# Nanobody mutations against bacterial holo-[acyl-carrier-protein] synthase

Target sequence: MILGIGTDLVEIQRIRDSIAKGNRLARRILTPAEQSYVEEKQDPAPFIAARFAAKEAILKALGTGLADGINWTDMEIQRDAKGAPSVHLSGRAAEIATTKGVQTIHISLSHTRNQALAFALAEGNPPQ

Starting nanobody, numbered sequentially: EVQLVESGGGLVQAGGSLRLSCVASGINVDDHTLAWYRQPPGNERDWVATIIEEVTSYADSVKGRFTVSRDNAKNTLYLQMNSLEPEDTATYYCWDGDNEIWGQGTLVTVSS

The target site spanned a basic helical stretch (R14, K21, R24, R28), hydrophobic L25, F52 and W72, charged E56 and K60, a strand (T7 to L9) and a loop around L66 and A67. All structures and binding changes here were computed, not measured. Mutations were made in the nanobody and compared with the reference, the best design so far.

## Round 1

I52→Y/E53→I in CDR2 ranked far worse than the start. I52 had lain against target L25, R28 and F52, and E53 had paired with target R24. No reliable pose emerged, so added bulk and lost charge both remained suspects.

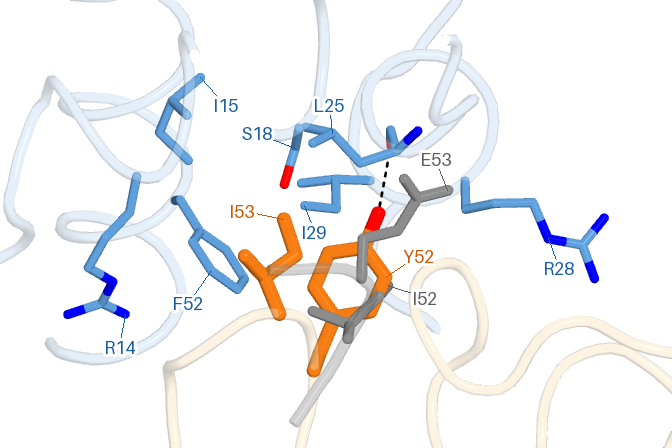
I52→Y/E53→I near target L25, R28 and F52, with old side chains gray, new ones orange and target residues blue. Throughout, dashed lines are the polar contacts of just the one model drawn; the text goes by what most predictions agree on, which may be fewer bonds.

## Round 2

I52→T/Y58→Q in CDR2 scored far below the reference. The variant could not be placed with confidence. Threonine may have been too polar beside target L25 and F52, but Y58, whose backbone bonded to target K60, had changed too.

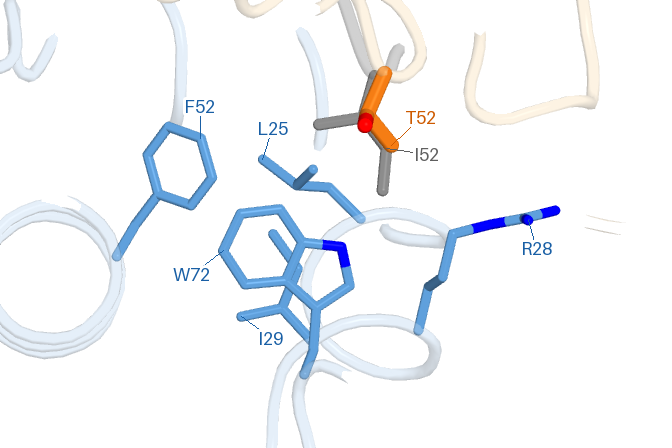
I52→T near target L25, R28 and F52.

## Round 3

T33→V/S57→Y, in CDR1 and CDR2, was predicted to weaken binding greatly. The original residues had hydrogen-bonded to target R28 and E56, respectively. The variant's pose was too uncertain to show which change mattered.

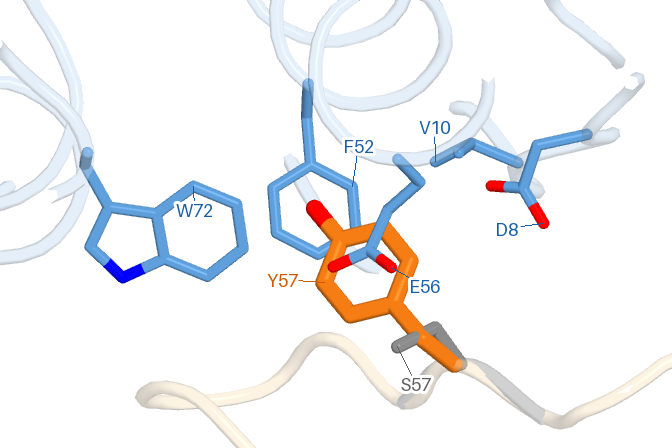
S57→Y overlaid on the earlier pose, near target F52 and E56.

## Round 4

I52→V ranked better and became the reference. Valine kept target L25 and F52 but no longer reached R28, and hydrogen bonds from binder E53 and T56 disappeared. These losses did not explain the gain; perhaps the smaller hydrophobic side chain fitted more easily.

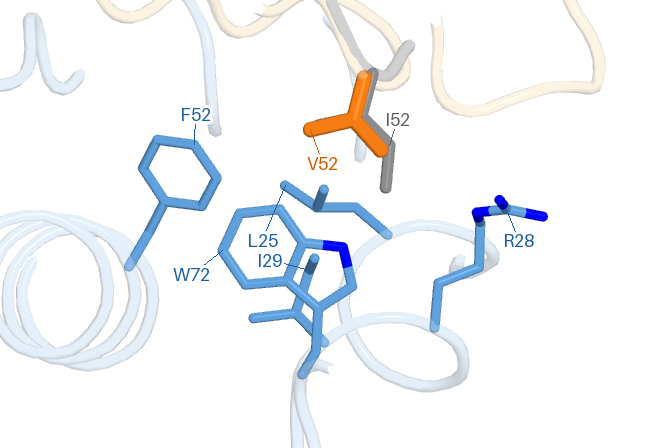
I52→V near target L25, R28 and F52.

## Round 5

T33→L/D98→N was predicted to impair binding severely. Both positions had engaged target R28, T33 by a hydrogen bond and CDR3's D98 by a salt bridge, which neutral asparagine cannot make. No dependable pose was found.

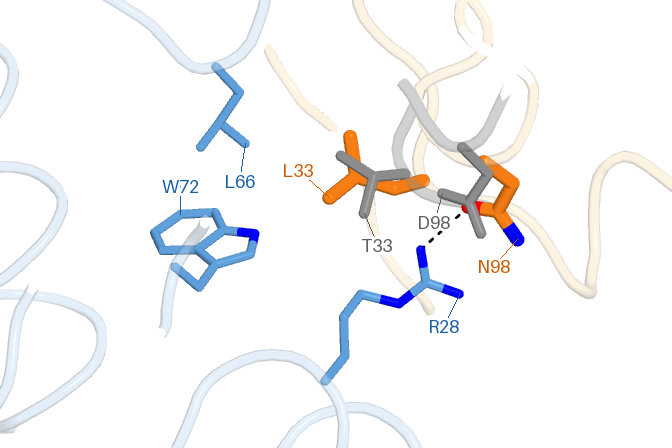
T33→L/D98→N near target R28, L66 and W72.

## Round 6

D31→E/V55→T scored far below the reference. CDR1's D31 had paired with target R24, while CDR2's V55 had nestled against target R14, I15 and F52. A hydroxyl may have suited that patch poorly, although the variant's placement was unresolved.

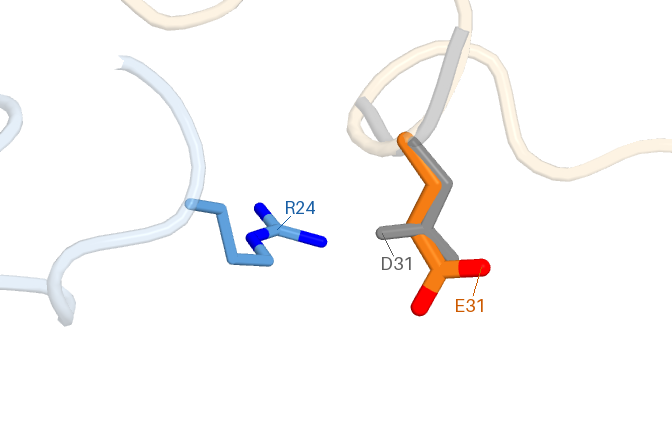
D31→E overlaid on the earlier pose, near target R24.

## Round 7

D31→N/T33→V was predicted to strengthen binding and was carried forward. N31 lost the salt bridge to target R24 but kept its backbone bond to R28. V33 traded a hydrogen bond for nonpolar contact with target R28 and W72, and binder T50 and V52 also reached W72. This hydrophobic cluster plausibly helped, though neither mutation was isolated.

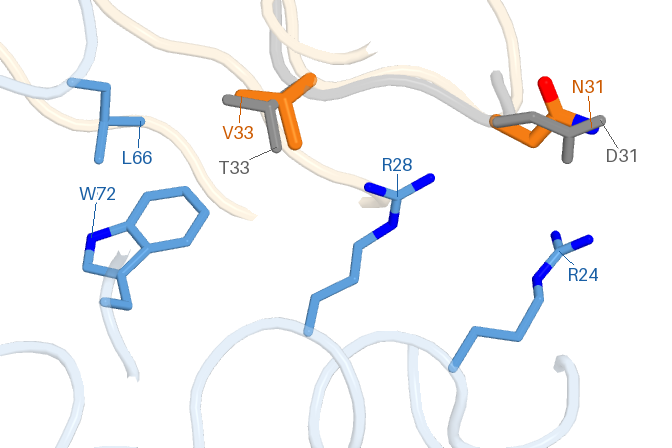
D31→N/T33→V near target R24, R28 and W72.

## Round 8

V55→T/Y58→S ranked far worse. V55 had touched target R14, L25 and F52, and the variant gave no trustworthy pose. Threonine at 55 again came under suspicion, but so did removal of the ring at 58.

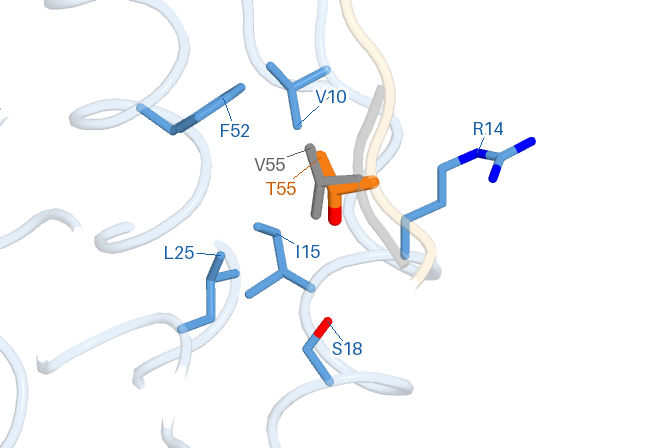
V55→T overlaid on the earlier pose, near target R14, L25 and F52.

## Round 9

With S57→T, the nanobody was predicted to bind more weakly. Threonine kept serine's contact with target F52 and its hydrogen bond to E56. The contacts gave no explanation, though the extra methyl may have crowded the site.

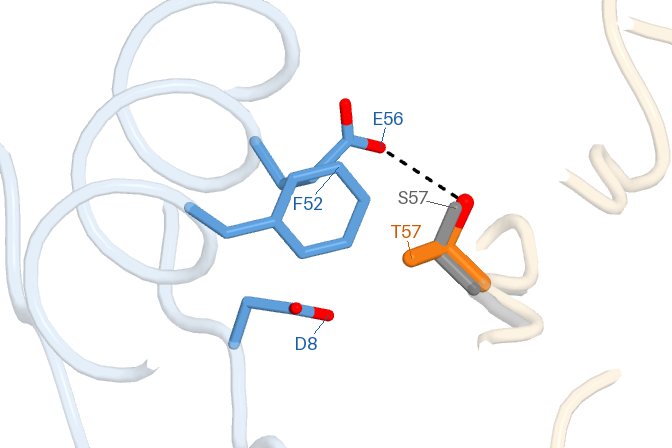
S57→T near target D8, F52 and E56.

## Round 10

N31→E/G97→H scored above the reference and replaced it. E31 retained the backbone bond to target R28 but left R24. In CDR3, where glycine had made no lasting contact, H97 lay against target L66 and hydrogen-bonded to N71. Framework K63 also gained a bond to the backbone of target L9. Histidine's added reach was a plausible, untested explanation.

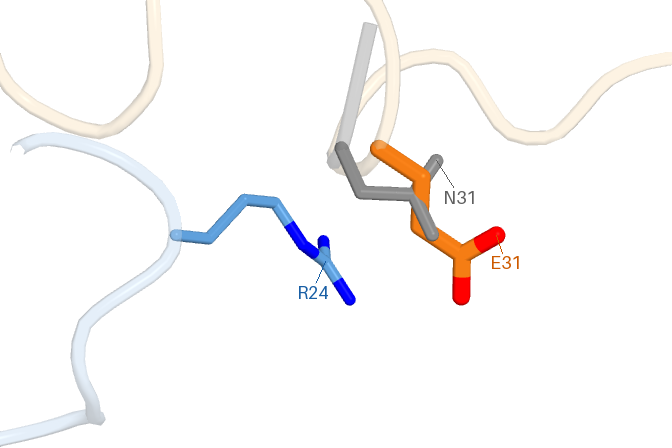
N31→E near target R24.

## Round 11

E54→Q/S57→D in CDR2 was predicted to impair binding greatly. Q54 lost the salt bridge to target K21, while D57 gave up the hydrogen bond to target E56 and put negative charge near both D8 and E56. Either electrostatic change could have been costly.

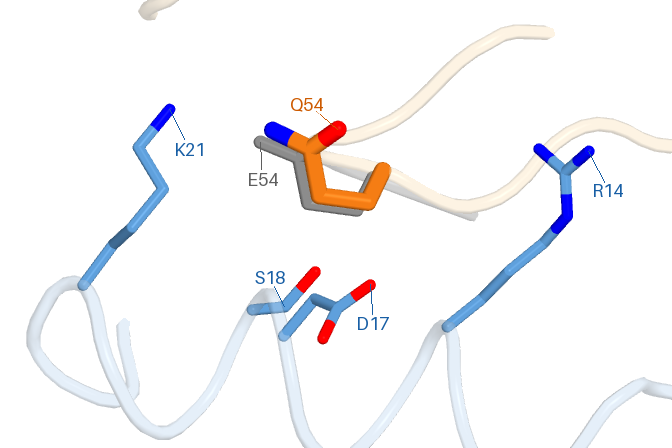
E54→Q near target R14, D17, S18 and K21.

## Round 12

W95→Y in CDR3 ranked worse. Tryptophan had covered target L66 and A67, whereas the smaller ring reached only A67, suggesting that breadth mattered. Binder K63 also lost its bond to target L9 and approached the like-charged target K60.

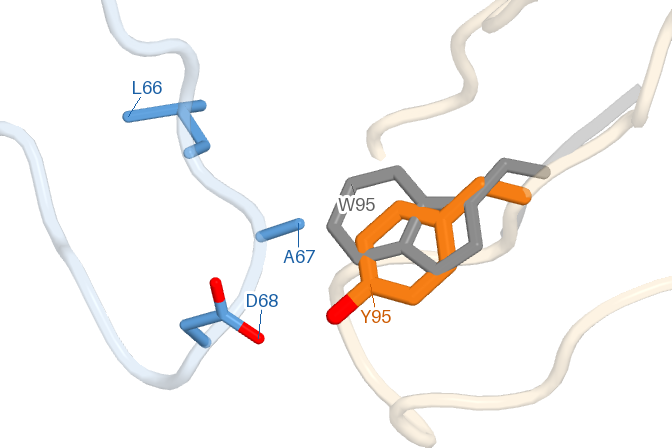
W95→Y near target L66 and A67.

## Round 13

E31→D/V33→T was predicted to weaken binding. D31 kept the backbone bond to target R28, but T33 only grazed R28, L66 and W72. Binder T50 and V52 lost target W72 as well, consistent with valine supporting that cluster.

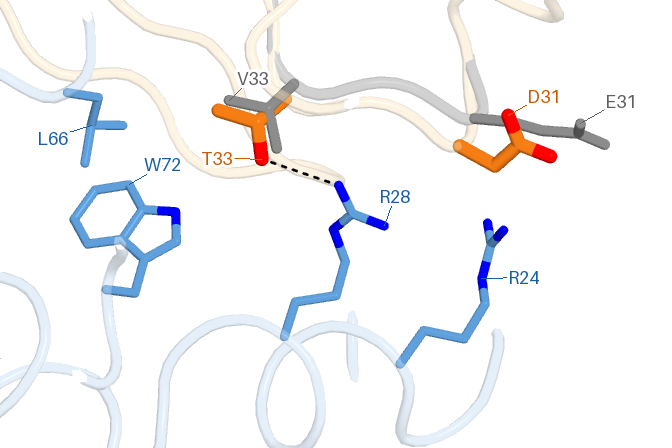
E31→D/V33→T near target R24, R28 and W72.

## Round 14

V33→I/Y58→W scored far below the reference. I33 kept target R28 but lost W72, as did binder T50, while W58 preserved the backbone bond to target K60. Either larger side chain may have shifted the fit.

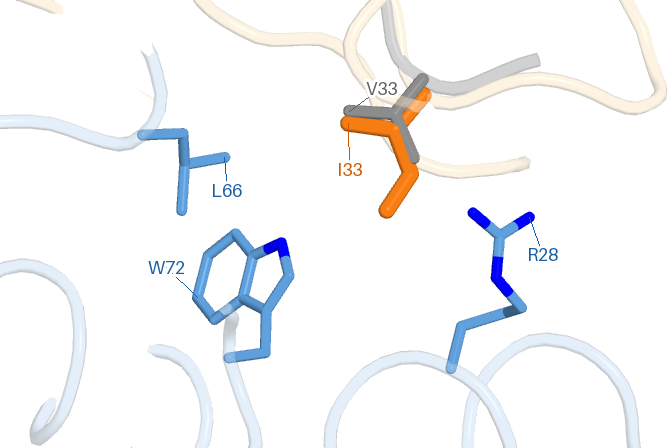
V33→I near target R28, L66 and W72.

## Round 15

D98→E ranked about level with the reference and was not kept. The salt bridge to target R28 survived; binder E53 gained one to R28, and V33 lost contact with it. Either acid length seemed acceptable.

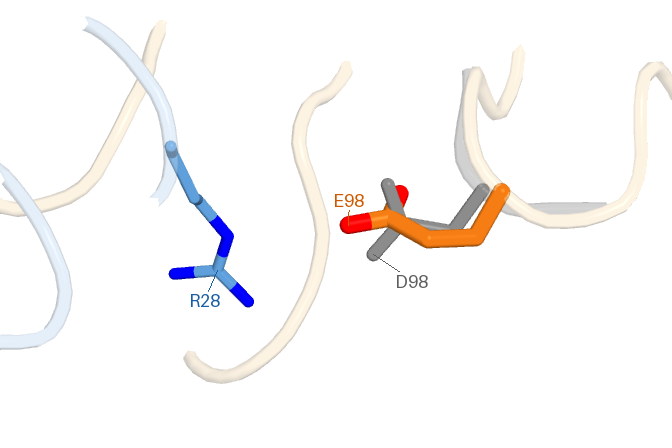
D98→E near target R28.

## Round 16

E53→N alone was predicted to make the nanobody bind far more weakly. Glutamate had rested against target R24 and L25 and formed a salt bridge with R24. Shorter, neutral asparagine offered only a hydrogen bond to target S18, apparently a poor exchange.

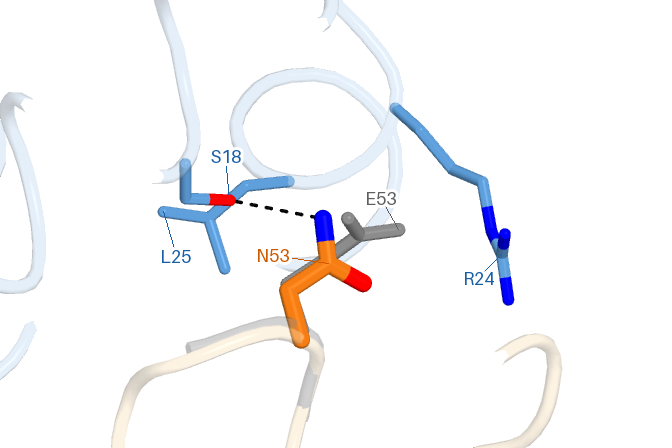
E53→N near target S18, R24 and L25.

## Round 17

E54→I/S57→H ranked far worse. I54 touched target R14 and D17 but lost the K21 salt bridge, and H57 hydrogen-bonded to target D8 instead of E56. Binder V55 also lost target R14 and I15, suggesting that CDR2 had shifted.

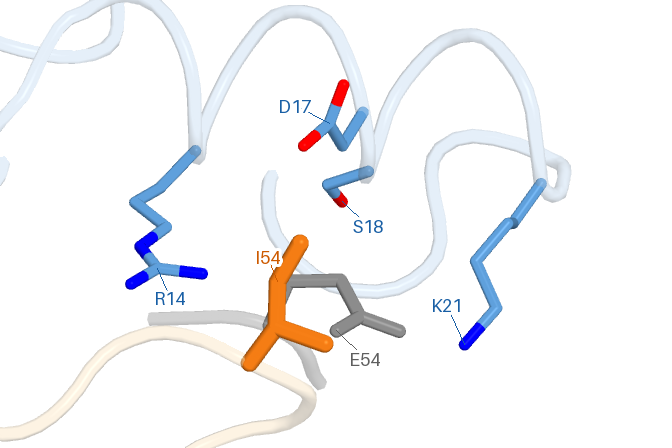
E54→I near target R14, D17 and K21.

## Round 18

V33→W scored far below the reference. Valine had fitted against target R28 and W72, and the variant could not be positioned reliably. The indole was probably too large for that space.

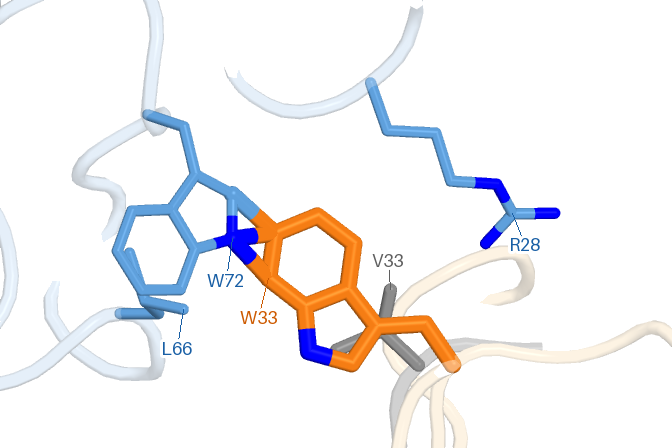
V33→W near target R28, L66 and W72.

## Final design

The best design came from round 10 and carried D31→E/T33→V/I52→V/G97→H. It ranked far better than the start, with a confidently predicted interface.

Final sequence: EVQLVESGGGLVQAGGSLRLSCVASGINVDEHVLAWYRQPPGNERDWVATIVEEVTSYADSVKGRFTVSRDNAKNTLYLQMNSLEPEDTATYYCWDHDNEIWGQGTLVTVSS

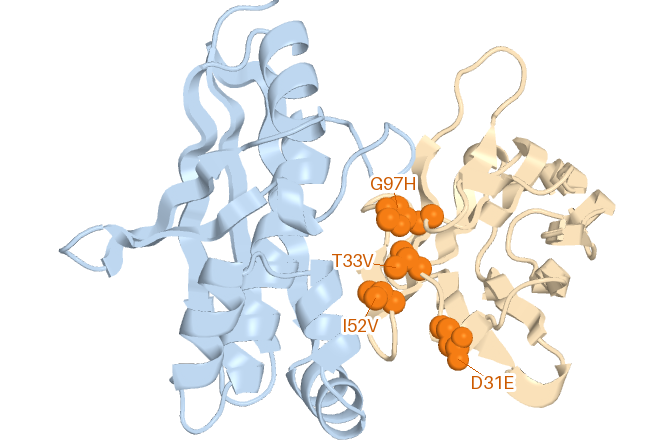
The final complex, with the target pale blue, the binder pale orange and the mutated side chains as orange spheres.

## What the target wants

The predictions favored compact hydrophobic side chains at the centre: valines at binder positions 33, 52 and 55, together covering target L25, F52 and W72. Around them, they favored acids facing basic target residues, with E53 at R24, E54 at K21 and either acid at 98 beside R28. Among these acids, only the loss of E53 was tested alone.

Small, polar S57 suited target E56. Broad W95 and H97 met the target's L66 loop, supported by framework Y37 and W102. Position 31 bonded through its backbone and seemed more tolerant.

The predictions argued against enlarging 33 or 57, shrinking 95 and neutralizing 53. Paired mutations also cautioned, less firmly, against threonine at the three valine positions, tyrosine at 52, removing the charge at 54 or 98, an acid at 57 and replacing Y58.